# Stepwise edits to a minibinder against a tripartite tricarboxylate transporter substrate binding protein

The target is a tripartite tricarboxylate transporter substrate binding protein from Comamonadaceae.

Target sequence: MNLIVPYPAGGGSDINARLAAPELSRLLGQPAIVDNVPGASGSLGVMKAANAPADGTALLLGSPMELMLTPLTLSSARYKAEDFRPIGVMAVTSMVLLARKDLGAGSVDELIALLRRPDTKELSYGSIGPGSLYHLLGERFMQQTGTKMLHVPYKGFAPLVNDLLGGQIDLVFAPLAGNVPDLLDAGKVKALGIAASAPHERFTAIPLIRNSKGLDDFVYSLWAGIQVSHRVPEEAQQRLHTAFNQMMLKPELRRALELGGSKVAPEQTLAELRRGYQADMERYRAIAKSVNLRPE

Starting binder sequence: MSVEILRLAAMQVINQYGNEEEREVVFKFIEENKDIDDPEDFLEALEKFLKKSGSVDEKVLKKLMKELKEFLKEHR

All structures and binding changes described here are computational predictions, not experimental observations.

## Step 1. Gln12Asp/Asn15Tyr

Both edits fall in binder helix 1. Gln12 lies against target Ile15, Leu259 and Gly260 and hydrogen bonds to the backbone of Ala256, while binder Asn15 bonds to the backbone of target Gly10.

Predicted affinity decreases sharply, and the starting design remains the running best. The variant cannot be placed reliably on the target. Aspartate may bring an unpaired charge to a nonpolar patch, and tyrosine may be too large to replace the asparagine, but the two effects cannot be separated.

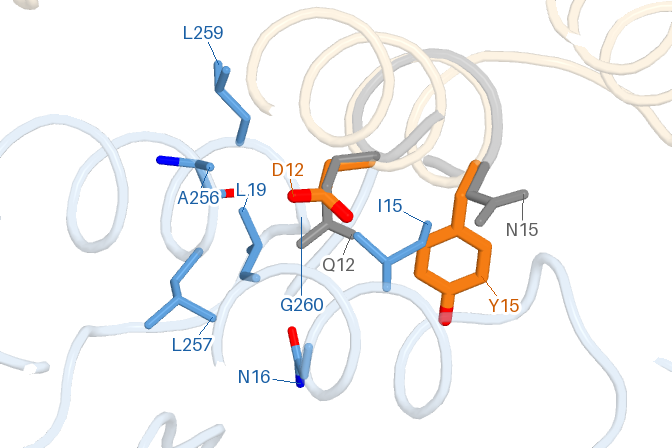
Gln12Asp/Asn15Tyr is overlaid on the earlier design's pose, with old side chains in gray, new ones in orange and target residues, including Ile15, Ala256 and Leu259, in blue. In every panel, a dashed line is a polar contact in that particular model; the text follows the consensus of the predictions, so the two can differ.

## Step 2. Ile5Leu/Phe27Leu/Lys63Ser

Binder Ile5, in helix 1, rests against target Glu252, and Phe27, in helix 2, covers target Gly10. Lys63, in binder helix 4, has no persistent contact with the target.

The result is a large decrease in predicted affinity, and the edits are dropped. Leu5 still meets Glu252, Leu27 only grazes Gly10, and Ser63 stays off the interface. Glycine leaves its backbone exposed to a flat ring, so losing the phenylalanine is a plausible cause, although the other edits may contribute.

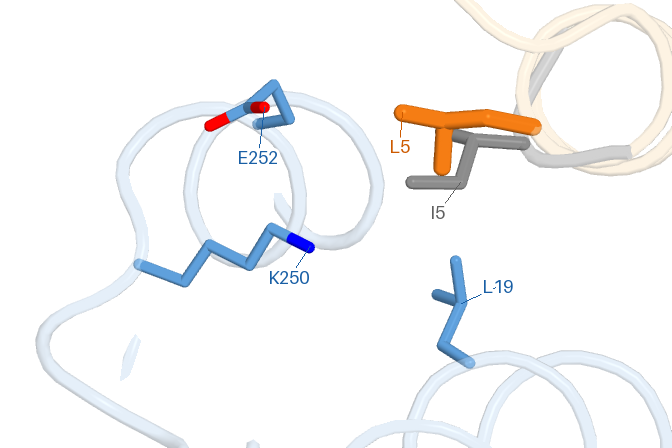
Ile5Leu is shown with target Leu19, Lys250 and Glu252.

## Step 3. Ile5Gln

This step changes only binder Ile5, the neighbor of target Glu252.

Predicted affinity decreases steeply, so isoleucine stays. No dependable bound arrangement emerges for the variant. Although Glu252 is charged, the stem of its side chain is hydrocarbon, and the result suggests that a compact nonpolar residue suits this spot better than a flexible amide.

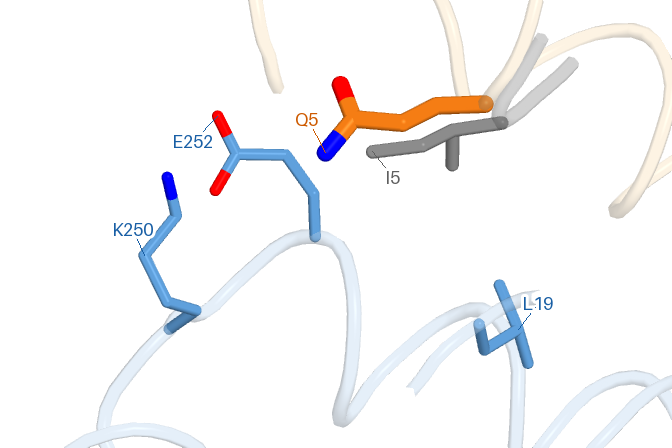
Ile5Gln appears beside target Leu19, Lys250 and Glu252.

## Step 4. Ile5Tyr/His75Arg

Binder Ile5 and His75 both touch target Glu252. His75, near the end of helix 4, also lies against target Pro251 and Arg255.

The pair decreases predicted affinity and is not kept. Tyr5 reaches target Leu19, Lys250, Glu252 and Leu253 and hydrogen bonds to Glu23, but Arg75 makes no lasting contact. Binder Glu67 also loses its salt bridge to target Arg255, and binder Phe71 loses contact with Glu252. The losses along helix 4 may outweigh the gains at position 5, whether because tyrosine displaces that helix or because Arg255 repels the new arginine.

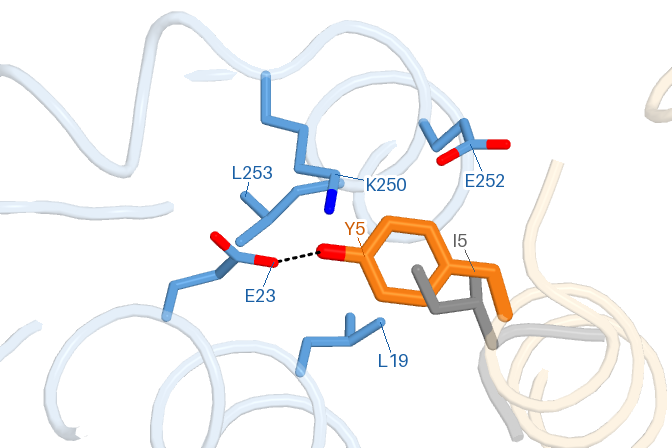
Ile5Tyr is shown among target Leu19, Glu23, Lys250, Glu252 and Leu253.

## Step 5. Phe27Gly/Glu74Pro

Binder Phe27 sits on target Gly10, and Glu74, in helix 4, forms a salt bridge with target Arg255.

Relative to the running best, predicted affinity decreases, and neither edit is retained. Neither new residue keeps a stable contact. Binder Glu67, Phe71 and His75 also lose their respective contacts with target Arg255, Glu252 and Pro251. Glycine and proline both tend to destabilize helices, so distortion of the binder may add to the cost of removing the original side chains.

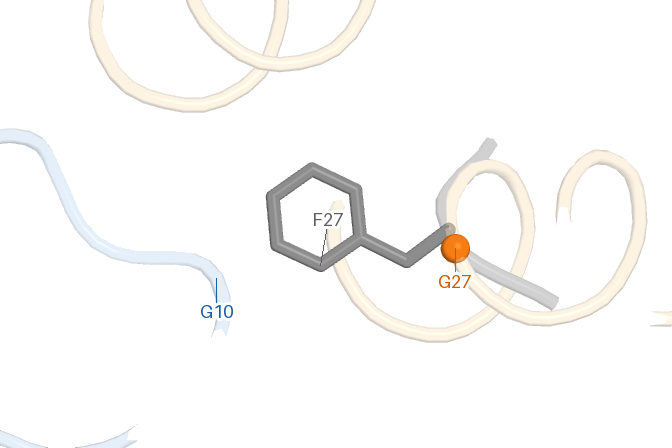
Phe27Gly is shown with target Gly10.

## Step 6. His75Phe

The edit exchanges the ring of binder His75, which contacts target Pro251, Glu252 and Arg255.

Predicted affinity increases, and this variant becomes the running best. Phe75 touches the same target residues. The gain therefore probably reflects a better chemical match, with a larger, nonpolar ring against the proline and the hydrocarbon portions of the charged side chains.

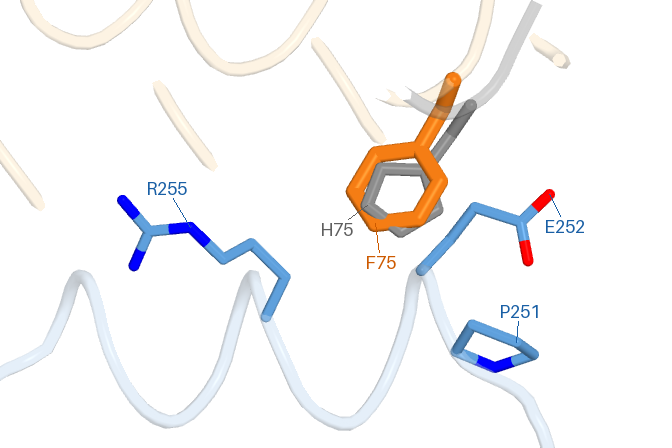
His75Phe is shown against target Pro251, Glu252 and Arg255.

## Step 7. Gln16Arg

In the running best, Gln16 of binder helix 1 lies against target Gly178 and Gly260 and hydrogen bonds to their backbones.

Predicted affinity is essentially unchanged, and the edit is not adopted at this step. Arg16 keeps the Gly178 contacts and forms a salt bridge with target Asp182, which binder Tyr17 now also touches. However, the arginine gives up Gly260 and approaches the like charge of target Arg202, while binder Phe71 loses target Ala256. These gains and losses may cancel.

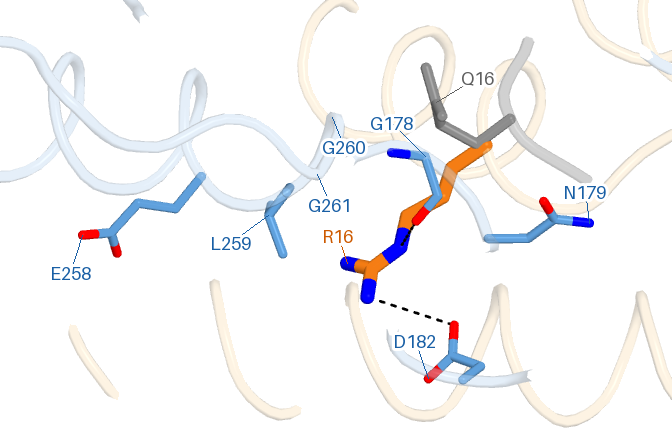
Gln16Arg is shown with nearby target residues, including Gly178, Asp182 and Gly260.

## Step 8. Ile5Met/Met11Tyr

In binder helix 1, Ile5 contacts target Glu252, and Met11 spans target Gly10 and Ile15.

A decrease in predicted affinity leaves the running best in place. Met5 keeps Glu252 and adds target Leu19, whereas Tyr11 holds Ile15 but loses Gly10. A rigid ring may follow this surface less well than methionine does. Position 5 could equally be responsible, since every variant so far that replaces its isoleucine fares worse.

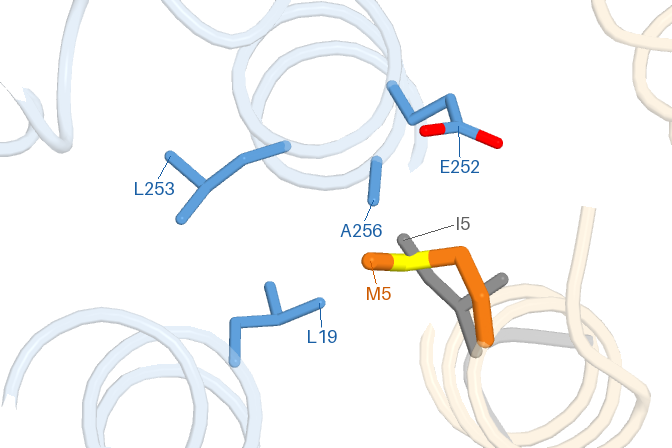
Ile5Met appears with target Leu19, Glu252, Leu253 and Ala256.

## Step 9. Lys63Glu/Phe71Lys

Both positions belong to binder helix 4. Lys63 has no regular partner on the target, while Phe71 lies across target Arg255, Ala256 and Leu259.

Predicted affinity decreases greatly, and the edits are discarded. The modelled complex is too uncertain to assign contacts. The likelier cause is Phe71Lys, which removes a nonpolar ring and would put a positive charge near Arg255, although the charge reversal at position 63 is not tested separately.

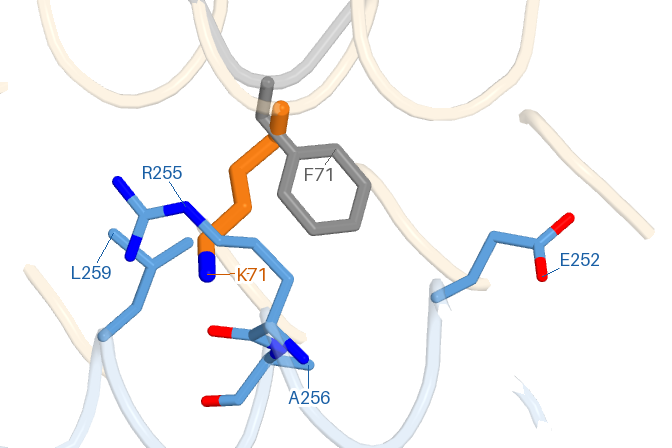
Phe71Lys is superimposed on the earlier design's pose, beside target Glu252, Arg255, Ala256 and Leu259.

## Step 10. Gln12Ala/Gln16Arg/Ser55Leu

Binder Gln12 contacts target Ile15, Leu259, Gly260 and the Ala256 backbone, and binder Gln16 bonds to the backbones of target Gly178 and Gly260. Ser55 sits in a binder loop without a consistent target contact.

Together the edits increase predicted affinity, and all three enter the running best. Ala12 touches only Ile15, and Leu55 stays off the interface. Arg16 hydrogen bonds to the backbones of target Gly178 and Leu259, lies along Gly178, Gly260 and Gly261, and forms a salt bridge with Asp182. Binder Tyr17 now touches and hydrogen bonds to Asp182, while binder Phe71 loses Ala256.

Because Gln16Arg alone is neutral in step 7, the accompanying edits appear to matter. A smaller residue one helical turn away, at position 12, may let the arginine settle against the target backbone, though an indirect effect of Leu55 cannot be excluded.

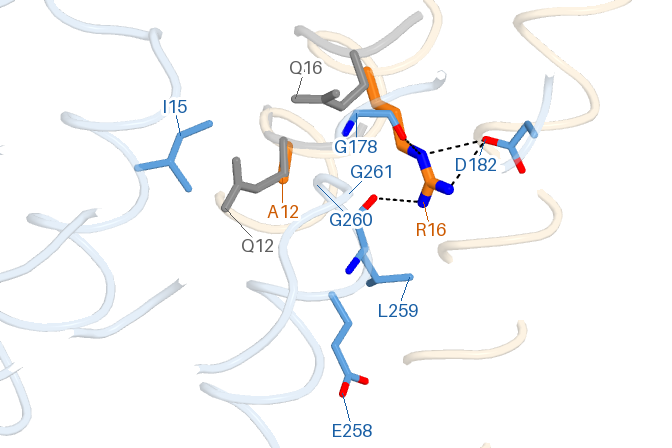
Gln12Ala/Gln16Arg is shown with target residues including Ile15, Gly178, Asp182, Leu259 and Gly260.

## Step 11. Val13Ile/Phe71Leu/Phe75Leu

Val13, in binder helix 1, touches target Leu259. In helix 4, Phe71 covers target Arg255 and Leu259, and Phe75 covers target Pro251, Glu252 and Arg255.

This combination sharply decreases predicted affinity and is set aside. Ile13 and Leu71 contact only Leu259, and Leu75 only Glu252. Binder Glu74 gains a packing contact with Arg255, but binder Met11 loses target Gly10. The leucines probably cannot cover the target helix as broadly as the rings do, although no single edit is isolated.

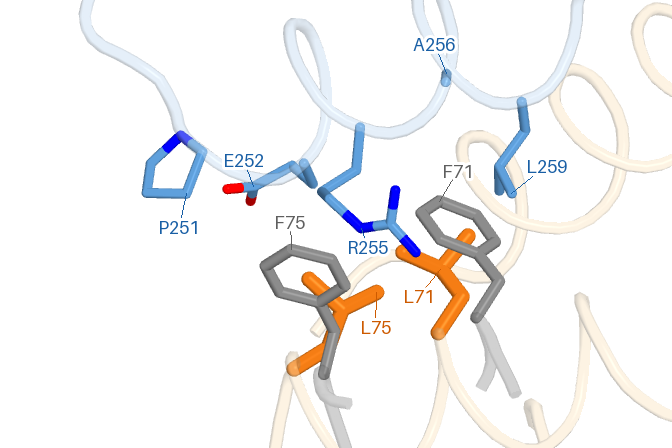
Phe71Leu/Phe75Leu is shown along target Pro251, Glu252, Arg255, Ala256 and Leu259.

## Step 12. Asn15Asp/Tyr17Trp

In binder helix 1, Asn15 hydrogen bonds to the backbone of target Gly10. Tyr17 rests against target Asn179 and Asp182 and hydrogen bonds to the latter.

Predicted affinity decreases by a wide margin, so the running best stands. Asp15 merely brushes target Gly12 and Ile15, and Trp17 touches Asp182 without a hydrogen bond. Binder Phe27 gains target Ala9, while binder Ala12 loses Ile15. The lost hydrogen bonds are a likely explanation: aspartate lacks the amide donor of asparagine, and tryptophan lacks the hydroxyl of tyrosine.

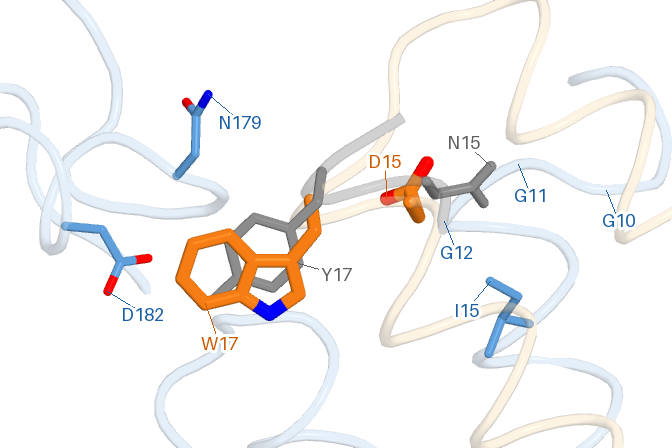
Asn15Asp/Tyr17Trp appears with target residues including Gly10, Gly12, Ile15, Asn179 and Asp182.

## Step 13. Leu8Ala/Glu67Leu

In the running best, Leu8 of binder helix 1 contacts target Arg18 and Leu19. Glu67 of helix 4 lies against target Leu259, without the salt bridge it has in the starting design.

An increase in predicted affinity makes this variant the running best. Ala8 keeps Leu19, and Leu67 keeps Leu259. Binder Ile5 gains target Leu19 and Lys250, and binder Met11 gains Arg18. Alanine may allow its neighbors to approach the target, and leucine is a more natural partner for Leu259 than glutamate is. Either or both could account for the gain.

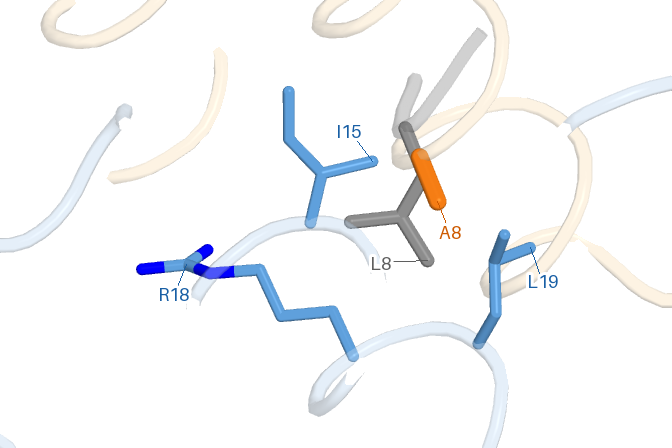
Leu8Ala is shown with target Ile15, Arg18 and Leu19.

## Step 14. Asn15Gln

The edit lengthens binder Asn15, which bonds to the backbone of target Gly10 and now also touches target Ile15.

Predicted affinity stays about level, and asparagine is retained. Gln15 keeps the Ile15 contact but not the hydrogen bond. That bond thus seems dispensable in this background, so the decreases in steps 1 and 12 may owe more to bulk, charge or the accompanying edits.

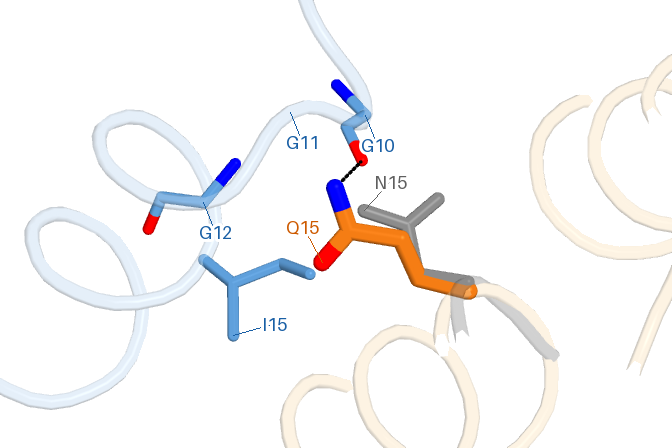
Asn15Gln is shown beside target Gly10, Gly11, Gly12 and Ile15.

## The resulting design

The best design overall is that of step 13, whose predicted affinity is far higher than that of the start. It carries Leu8Ala/Gln12Ala/Gln16Arg/Ser55Leu/Glu67Leu/His75Phe, and its interface is modelled with confidence.

Final binder sequence: MSVEILRAAAMAVINRYGNEEEREVVFKFIEENKDIDDPEDFLEALEKFLKKSGLVDEKVLKKLMKLLKEFLKEFR

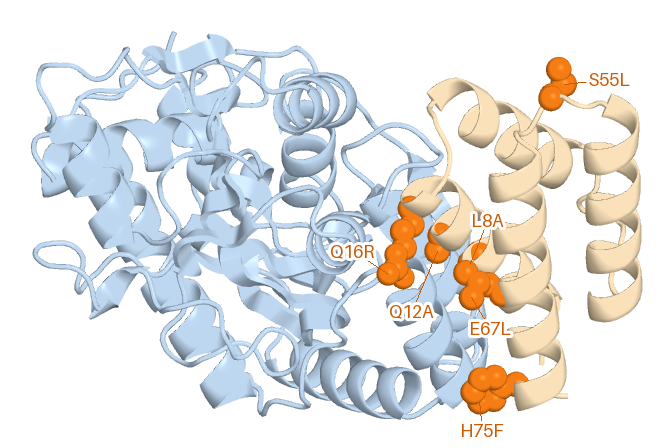
The whole final complex is shown with the target in pale blue, the binder in pale orange and side chains that differ from the start as orange spheres.

## What the predictions favor

Binder helices 1 and 4 carry most of the interface. Against the target helix from Pro251 to Leu259, the predictions favor broad nonpolar cover: phenylalanine at binder positions 71 and 75, flanked by Ile5, Val13 and Leu67, with Glu74 pairing with target Arg255. Single edits support Ile5 and Phe75 directly, while the other preferences rest on combined edits and modelled contacts.

Along helix 1, the favored pattern has small side chains at positions 8 and 12, flexible methionine at 11 and a neutral amide at 15. In that setting, binder Arg16 engages the target backbone and joins Tyr17 at target Asp182. From helix 2, Phe27 covers target Ala9 and Gly10, and Glu31, untested here, pairs with target Arg18.

The predictions disfavor variants that replace binder Ile5 or Tyr17, remove the rings at 27, 71 or 75, put aspartate at 12 or 15 or tyrosine at 11 or 15, or place proline at 74. Extra contacts at one position do not ensure higher predicted affinity, so each side chain is best judged together with the contacts its neighbors gain or lose.